The target is the molybdopterin synthase sulfur carrier subunit from Saccharospirillaceae: MSTYTVKFFARLREQTGTGSLEVPLEDAATLSALKAYLLAQYPQWQGALSGQLLTAVNQTMVSGDQTLKAGDEVAWFPPVTGG

The starting binder is an antibody Fv: VH: EVQLVESGGGLVQPGGSLRLSCAASGFTFSSSMMNWVRQAPGKGLEWVGEINNKKGSYTTHYAESVKGRFTISRDDSKNSLYLQMNSLKTEDTAVYYCAREDFEHTDSDYHYIGFDPWGQGTTVTVSS VL: DIVMTQTPLSLSVTPGQPASISCKSSQSFPEIIAKTIVNWVLQKPGQSPQRLIYELSNRASGVPDRFSGSGSGTDFTLKISRVEAEDVGVYYCMQEWNLFTFGQGTKLEIK

Here is the predicted structure of the unmutated complex.
């Protein structure tokens, strides 16, 4: 089926226990729907996903909701604290 | 002391099978994501595959060169990682290392610090 | 798969002189992504690989400050400001964006 990839970096890899997974587009077609979908499917990830995350779609940082399409790569990073 | 020890290497004919083991100690194995990396004689490092922990639903990923032939598994109660190798080819000849994905936490940051430790390796030779 | 291409594949360096190793990726990475997914690994003669640089530019514990990593886009560099005899070995760059891929390795020798 049509899917896109979610990637977890830095502490999110440790907190989710994985670096990536495939998501069916029909199950979550926007960034906001994706977060809700993952928390429903993976309640053990609530600690990882409940805070603010930096988001990139296809290697472009985004700051709001966005429609996703098959083959997209969604990357989540924890917030940057000072330099 | 954090330690990984591979075993099970040996000589096998093309088309054969072999099962490698990696024994872990000195850390909470069940919380770690684990990897296999190989090195053919006189060649560089090649990532083989990973297995995630329970939070990651024990999912596995493989390099294309081994997909469908190799299977990674783990037994958290025995602190052990395994690599089942089937349909072996001469190009699978290598030293096989297991490695832990490591993380470092500071007061304000987490860092993914790569593979540490690596085991000492076990040698697989696929030859007629 | 993302290909990591190292140059040179071998170099001989007089002790005390600098060394520079290039790693070029087949896919471009913006700086903020590159900072999380590029690593360097060292394999000393007869030893297992060991971490050297993580998250592009951070030295692993015990790594001297003469080692530095940098880069973005497709071009990443490991520099050694003053090569010492203990630095001999094979240096690999590694990407972590899409699974894991190593470069071919660069063998550093002393001359």
């Amino acid at each position: 089926m049509s899917t896109y990839t979610v990637k977890f970096f830095a502490r999110l890899r440790e907190q989710t226990g994985t670096g990536s997974l495939e998501v069916p587009l029909e199950d979550a077609a926007t960034l906001s729907a994706l977060k809700a979908y993952l928390l429903a499917q993976y309640p053990q990830w609530q600690g990882a996903l409940s805070g603010q995350l930096l988001t990139a779609v296809n290697q472009t940082m985004v700051s709001g909701d966005q429609t996703l399409k098959a083959g997209d790569e969604v990357a989540w990073f924890p917030p940057v604290t000072g330099g | 002391e954090v330690q990984l020890v591979e075993s099970g290497g040996g000589l096998v004919q093309p088309g054969g099978s072999l099962r490698l083991s990696c024994a872990a100690s000195g850390f909470t194995f069940s919380s770690s994501m684990m990897n296999w990396v190989r090195q053919a004689p006189g060649k560089g490092l090649e990532w083989v595959g990973e297995i995630n922990n329970k939070k990651g639903s024990y999912t596995t990923h493989y390099a294309e060169s081994v997909k469908g032939r190799f299977t990674i598994s783990r037994d958290d109660s025995k602190n052990s990682l395994y690599l089942q190798m089937n349909s072996l080819k001469t190009e699978d000849t290598a030293v096989y290392y297991c490695a832990r994905e490591d993380f470092e936490h500071t007061d304000s940051d987490y860092h993914y610090i790569g593979f540490d430790p690596w085991g000492q390796g076990t040698t697989v030779t696929v030859s007629s | 798969d993302i290909v990591m291409t190292q140059t040179p594949l071998s170099l001989s360096v007089t002790p005390g002189q600098p060394a520079s190793i290039s790693c070029k990726s087949s896919q471009s990475f913006p700086e903020i992504i590159a900072k999380t997914i590029v690593n360097w690994v060292l394999q000393k003669p007869g030893q297992s690989p060991q971490r050297l640089i993580y998250e592009l530019s951070n030295r692993a514990s015990g790594v001297p400050d003469r080692f530095s990593g940098s880069g973005s886009g497709t071009d990443f560099t490991l520099k050694i400001s003053r090569v010492e005899a203990e630095d001999v070995g094979v240096y690999y760059c590694m990407q972590e964006w899409n699974l894991f891929t190593f470069g071919q390795g660069t063998k550093l020798e002393i001359k």

The site has two main patches. The heavy chain covers the target's helical R11, R13 and E14 and the loop at G17 and T18, with heavy E50 and heavy E101 forming salt bridges to R13. The light chain covers the target's strand residues K7, F9, E73, A75 and F77, plus loop residues Q59 and M61.

All structures and outcomes here are computed, and none has been tested at the bench. Numbering is sequential along each chain. Binder residues are marked heavy or light, and unmarked residues are the target's.

## Candidate 1

The first substitution is light E96H, and the predicted outcome is a large improvement in binding over the start. In CDR-L3, the glutamate only grazes F9, whereas histidine packs against it. A ring plausibly suits this aromatic surface better than a carboxylate, which is costly to strip of water. Although heavy Y110 loses contact with E14, this becomes the running best.

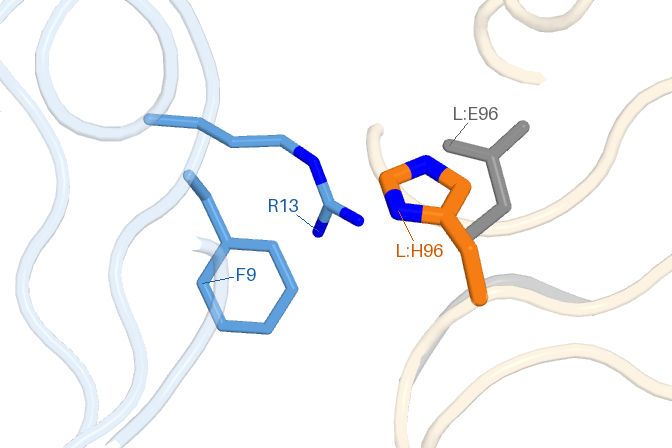
Light E96H beside target F9 and R13, with the old side chain gray, the new one orange and target residues blue. The close-ups each come from a single predicted structure, whose polar contacts are dashed; the discussion ignores those that don't recur across predictions.

## Candidate 2

The light F29S variant's predicted binding falls far short of the running best. The CDR-L1 phenylalanine rests against Q59, while serine hydrogen bonds to it. That bond apparently cannot make up for removing the ring.

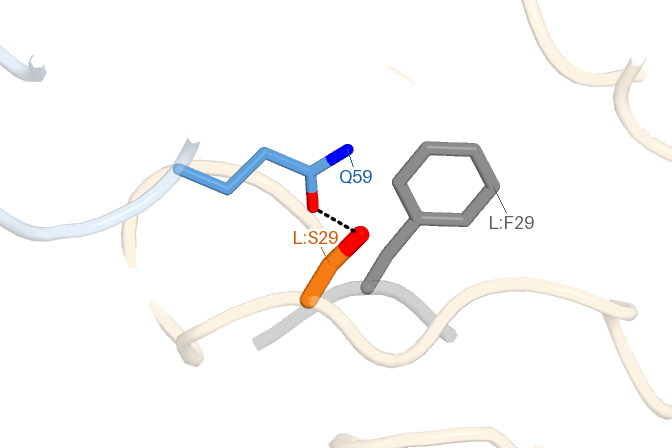
Light F29S beside target Q59.

## Candidate 3

Under heavy M33W/N52L, modelled affinity drops sharply. In CDR-H1, tryptophan keeps methionine's contacts with G17 and T18 and adds R13. In CDR-H2, leucine touches T18 but loses asparagine's hydrogen bond to it and its G17 contact. The heavy E50 salt bridge disappears, and heavy K55 trades bonds with Q44 and W45 for the E14 and Q15 backbone. Crowding may be responsible, though neither substitution is isolated.

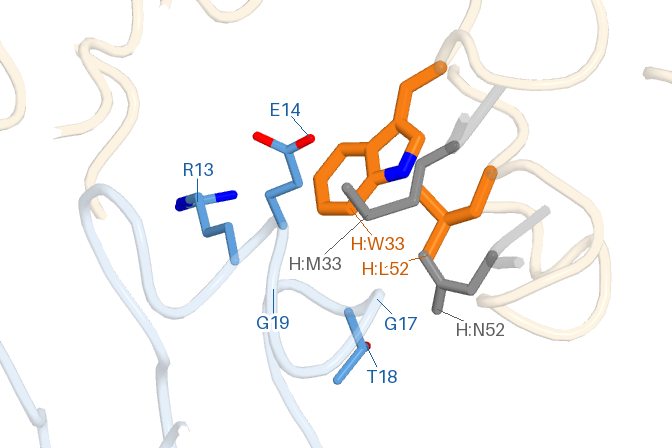
Heavy M33W/N52L with target R13, E14, G17, T18 and G19.

## Candidate 4

With heavy N52E, the binder is expected to bind much less strongly. Glutamate keeps the G17 and T18 contacts and adds a hydrogen bond to the G19 backbone, so the contacts don't explain the loss. Its extra length or charge may be hard to accommodate.

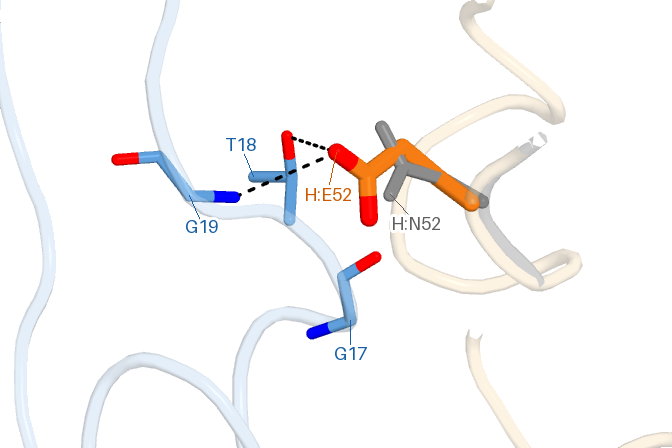
Heavy N52E beside target G17, T18 and G19.

## Candidate 5

Next comes heavy M33D/S108D, and the prediction is a steep decline. Methionine lies against G17 and T18, and the CDR-H3 serine brushes T81. The variant cannot be placed reliably, so its contacts are unknown, but putting a charge in methionine's packed position is a plausible cost.

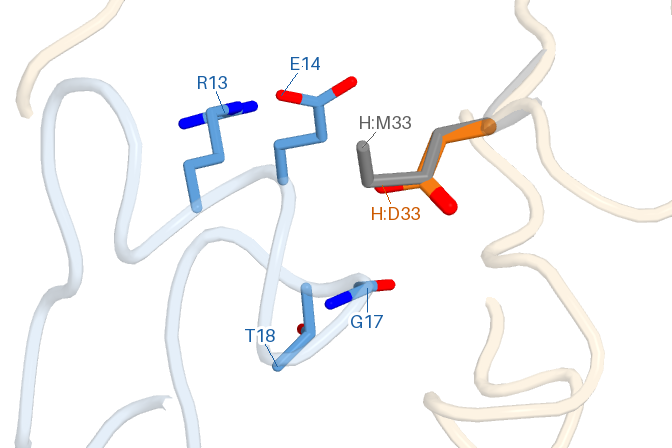
Heavy M33D laid onto the earlier design's pose, with target R13, E14, G17 and T18.

## Candidate 6

The heavy F103N/light W97D variant greatly underperforms the running best in predicted binding. The phenylalanine covers R13 and E14. The tryptophan spans K7, F9, Q59, E73 and A75, with hydrogen bonds to K7 and E73. No dependable pose emerges, probably because small polar residues cannot replace so much aromatic surface.

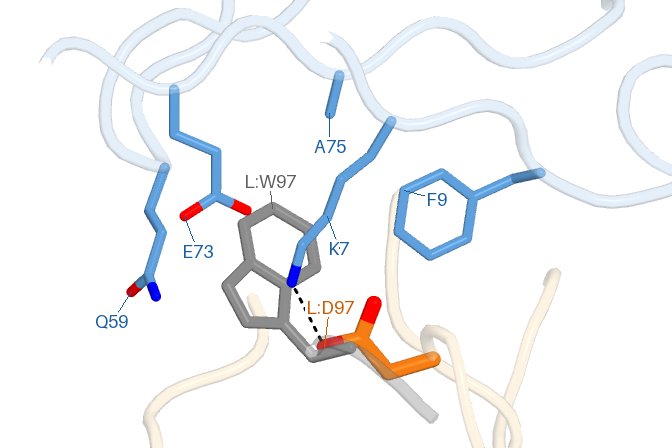
Light W97D with target K7, F9, Q59, E73 and A75.

## Candidate 7

Under heavy M33Q/Y110W, computed affinity moves far downward. Glutamine keeps methionine's T18 contact, leaves G17, and hydrogen bonds to R13 and the G19 backbone. Tryptophan meets E14 where tyrosine met R11. The pose shifts, and the new bonds seem not to repay the lost heavy E50 salt bridge and heavy N52 packing.

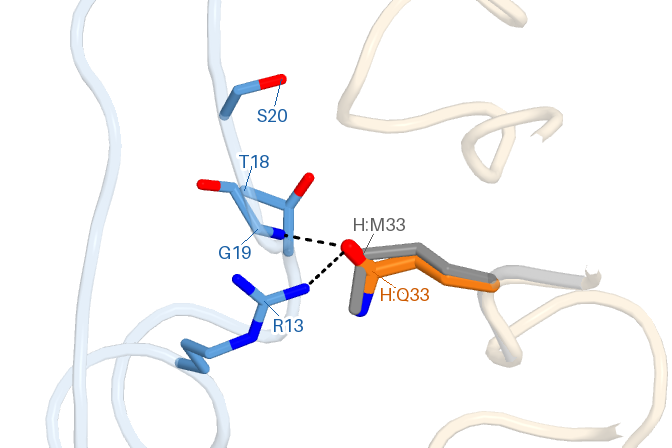
Heavy M33Q with target R13, T18, G19 and S20, the old binder laid onto the new pose.

## Candidate 8

Given heavy F103D, the binder is predicted to bind far more weakly. The CDR-H3 ring's packing against R13 and E14 goes, and aspartate finds no lasting contact. Heavy H105 loses its hydrogen bond to E14, as does heavy K55 to Q44 and W45. Lost packing and repulsion from E14 could both contribute.

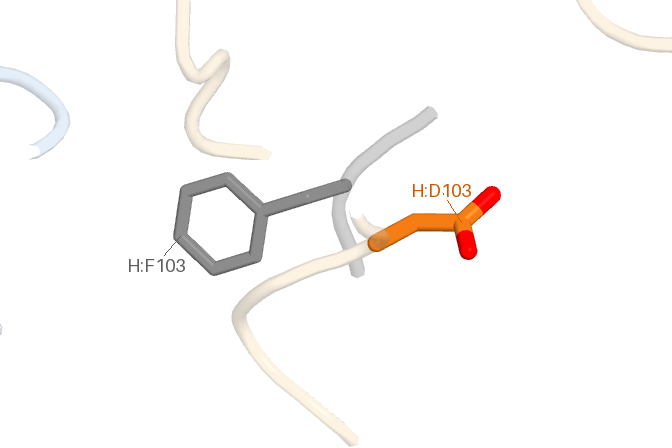
Heavy F103D, the old binder laid onto the new pose, with no target residue near enough to draw.

## Candidate 9

The substitutions are heavy N52T/E101Y, and predicted binding declines heavily. They replace the asparagine bonded to T18 and the glutamate paired with R13, and the resulting pose is uncertain. Tyrosine cannot form that salt bridge, but either change could be responsible.

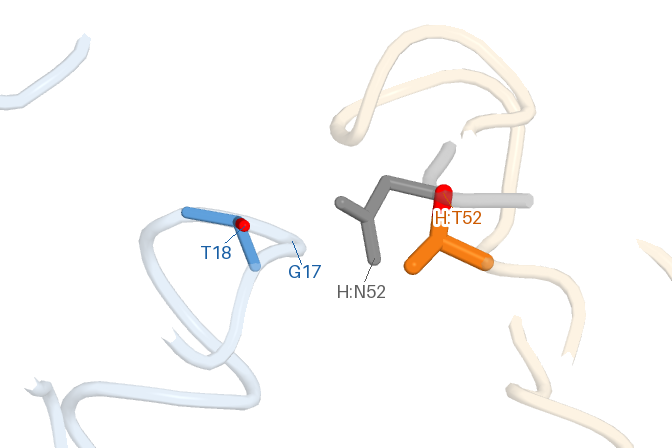
Heavy N52T beside target G17 and T18.

## Candidate 10

The heavy N53H/D107T variant's modelled binding trails the running best. Where asparagine only skims G17, histidine packs against it and bonds to the E14 backbone. Heavy position 107 has no stable contact either way. Light W97 loses its packing and hydrogen bond with E73, which may outweigh the local gains.

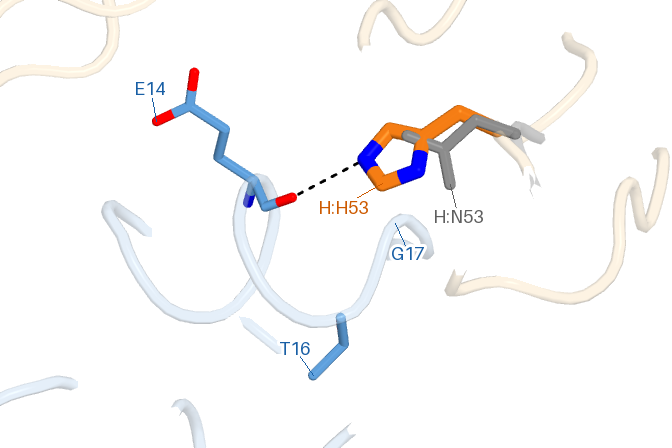
Heavy N53H beside target E14, T16 and G17.

## Candidate 11

Under heavy N52K, predicted affinity falls steeply. Asparagine fits against G17 and T18, while the lysine variant has no trustworthy pose. With both glutamate and lysine faring poorly, limited room is a likelier explanation than the sign of the charge.

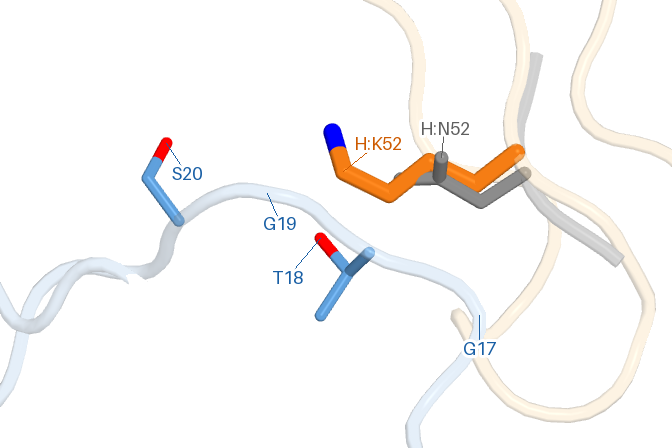
Heavy N52K with target G17, T18, G19 and S20.

## Candidate 12

With light I33T/F100W, binding is expected to be much weaker. Isoleucine sits against Q59, but threonine hardly reaches Q59 or F77, and light F29 also comes off Q59. Either ring at light position 100 only grazes R13. Looser CDR-L1 packing is the suspect, though the pair leaves this unresolved.

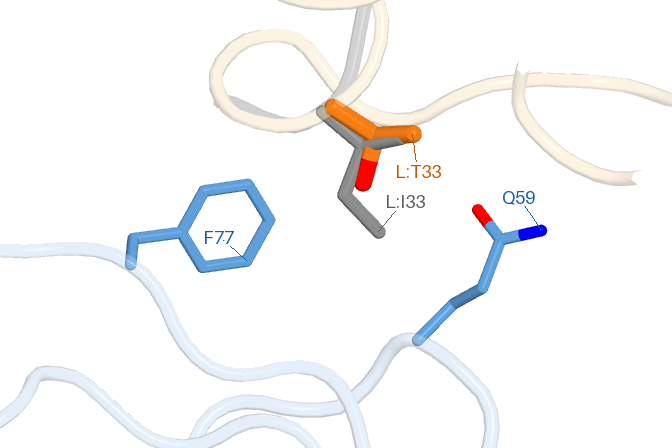
Light I33T beside target Q59 and F77.

## Candidate 13

The change is light F29Y/I33S, and the computed outcome is a large decline in binding. Both original residues lean on Q59, and the variant has no reliable placement. As in the previous candidate, a smaller polar residue replaces light I33, suggesting that its hydrophobic bulk matters.

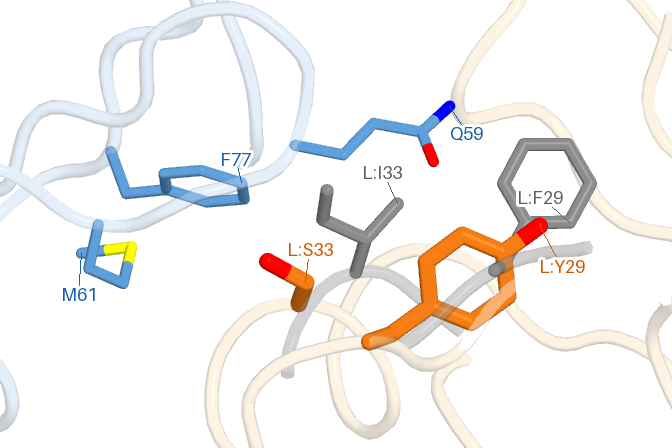
Light F29Y/I33S with target Q59, M61 and F77.

## Candidate 14

The heavy N52G/light P30N variant's predicted binding outperforms the running best. Glycine gives up the T18 bond and scarcely meets G17, but nearby hydrogen bonds appear: heavy N53 to G17 (backbone to backbone), heavy T59 to T18, and heavy H61 to the S20 backbone. Removing the side chain may let CDR-H2 settle closer.

Light N30 replaces proline's packing on Q59 with a bond to its backbone, while light F29 loses its Q59 contact. Neither substitution can be credited alone, and both join light E96H in the running best.

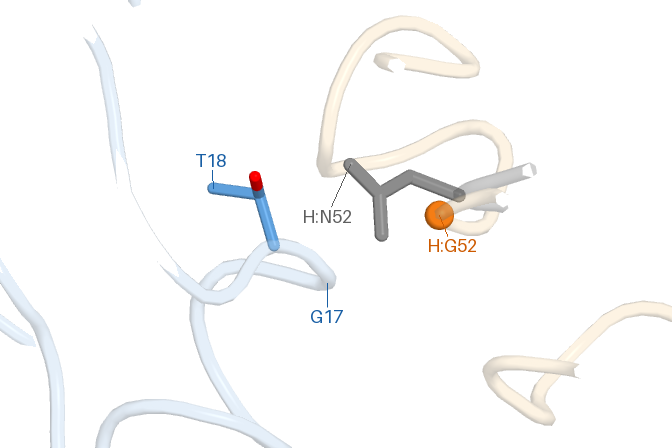
Heavy N52G beside target G17 and T18.

## Candidate 15

Under heavy S108Y, modelled affinity stays about level. Serine now packs against T81, whereas tyrosine only brushes it. The extra bulk seems to offer nothing, and serine stays.

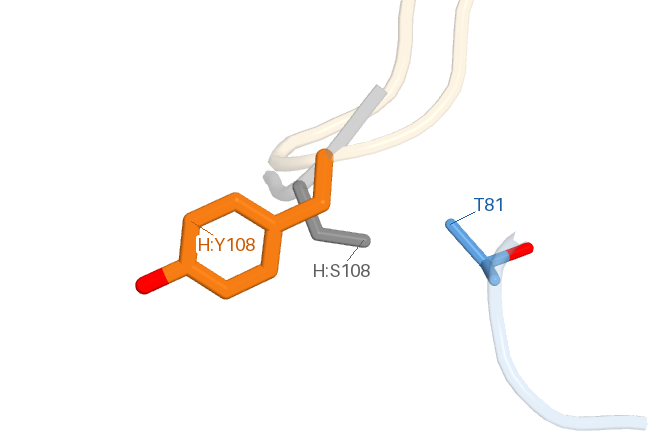
Heavy S108Y beside target T81.

## Candidate 16

With heavy Y110T, the binder is predicted to bind more strongly. Tyrosine contacts R11 and E14 in the running best, and threonine keeps only R11. The contacts don't account for the gain, though a compact residue may fit CDR-H3 more easily. The substitution is carried forward.

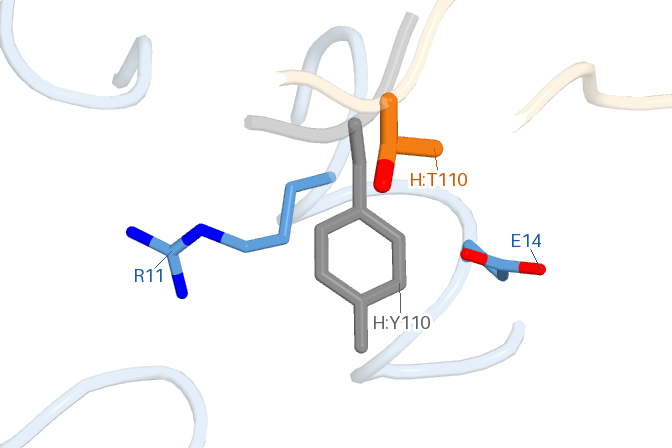
Heavy Y110T beside target R11 and E14.

## Candidate 17

The substitution is heavy D109N, and predicted binding is essentially unchanged. Both residues hydrogen bond to T81, so the charge appears dispensable. The running best keeps aspartate.

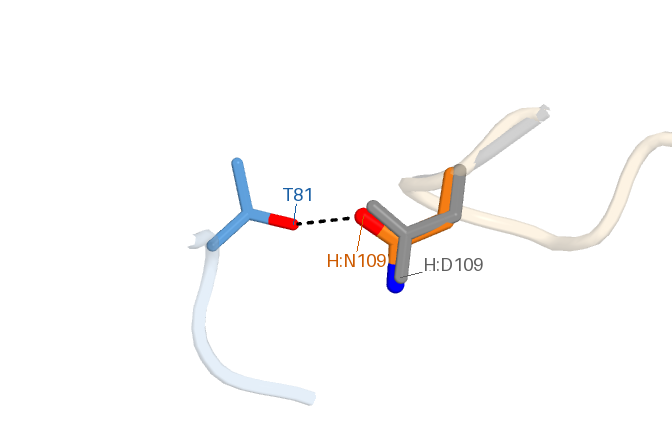
Heavy D109N beside target T81.

## The overall best and what the target favors

Candidate 16 is the overall best, combining heavy N52G/Y110T with light P30N/E96H. Its interface is confidently modelled, and its predicted binding is far better than the start's.

Its sequence is: VH: EVQLVESGGGLVQPGGSLRLSCAASGFTFSSSMMNWVRQAPGKGLEWVGEIGNKKGSYTTHYAESVKGRFTISRDDSKNSLYLQMNSLKTEDTAVYYCAREDFEHTDSDTHYIGFDPWGQGTTVTVSS VL: DIVMTQTPLSLSVTPGQPASISCKSSQSFNEIIAKTIVNWVLQKPGQSPQRLIYELSNRASGVPDRFSGSGSGTDFTLKISRVEAEDVGVYYCMQHWNLFTFGQGTKLEIK

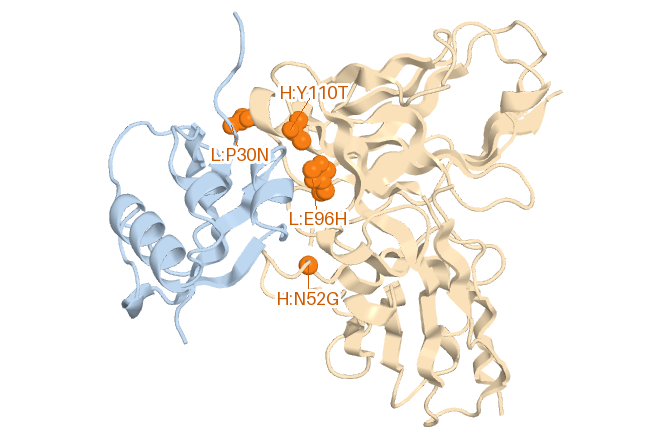
The final complex, with the target pale blue, the binder pale orange and side chains that differ from the start as orange spheres.

On the target's helix, the predictions favor surrounding R13 with acids at heavy 50 and 101 and aromatics at heavy 103 and 112. Of these, only heavy F103 is tested alone. Threonine is preferred to tyrosine at heavy 110, beside R11. Along the G17 to S20 stretch, they favor methionine at heavy 33 and close CDR-H2 hydrogen bonding, seen with glycine at heavy 52 in combination with light N30.

On the strands, the predictions favor rings against F9, namely histidine at light 96 and tryptophan at light 97. Near Q59 they favor retaining light F29 and probably light I33, with a hydrogen bonding residue at light 30. Heavy 108 and 109, by T81, tolerate the changes tried.

The changes to avoid are longer side chains at heavy 52, small polar replacements for the aromatics at heavy 103, light 29 and light 97, and anything that disturbs the R13 salt bridges. An added hydrogen bond is not enough by itself, since several variants gain one and are still predicted to bind worse.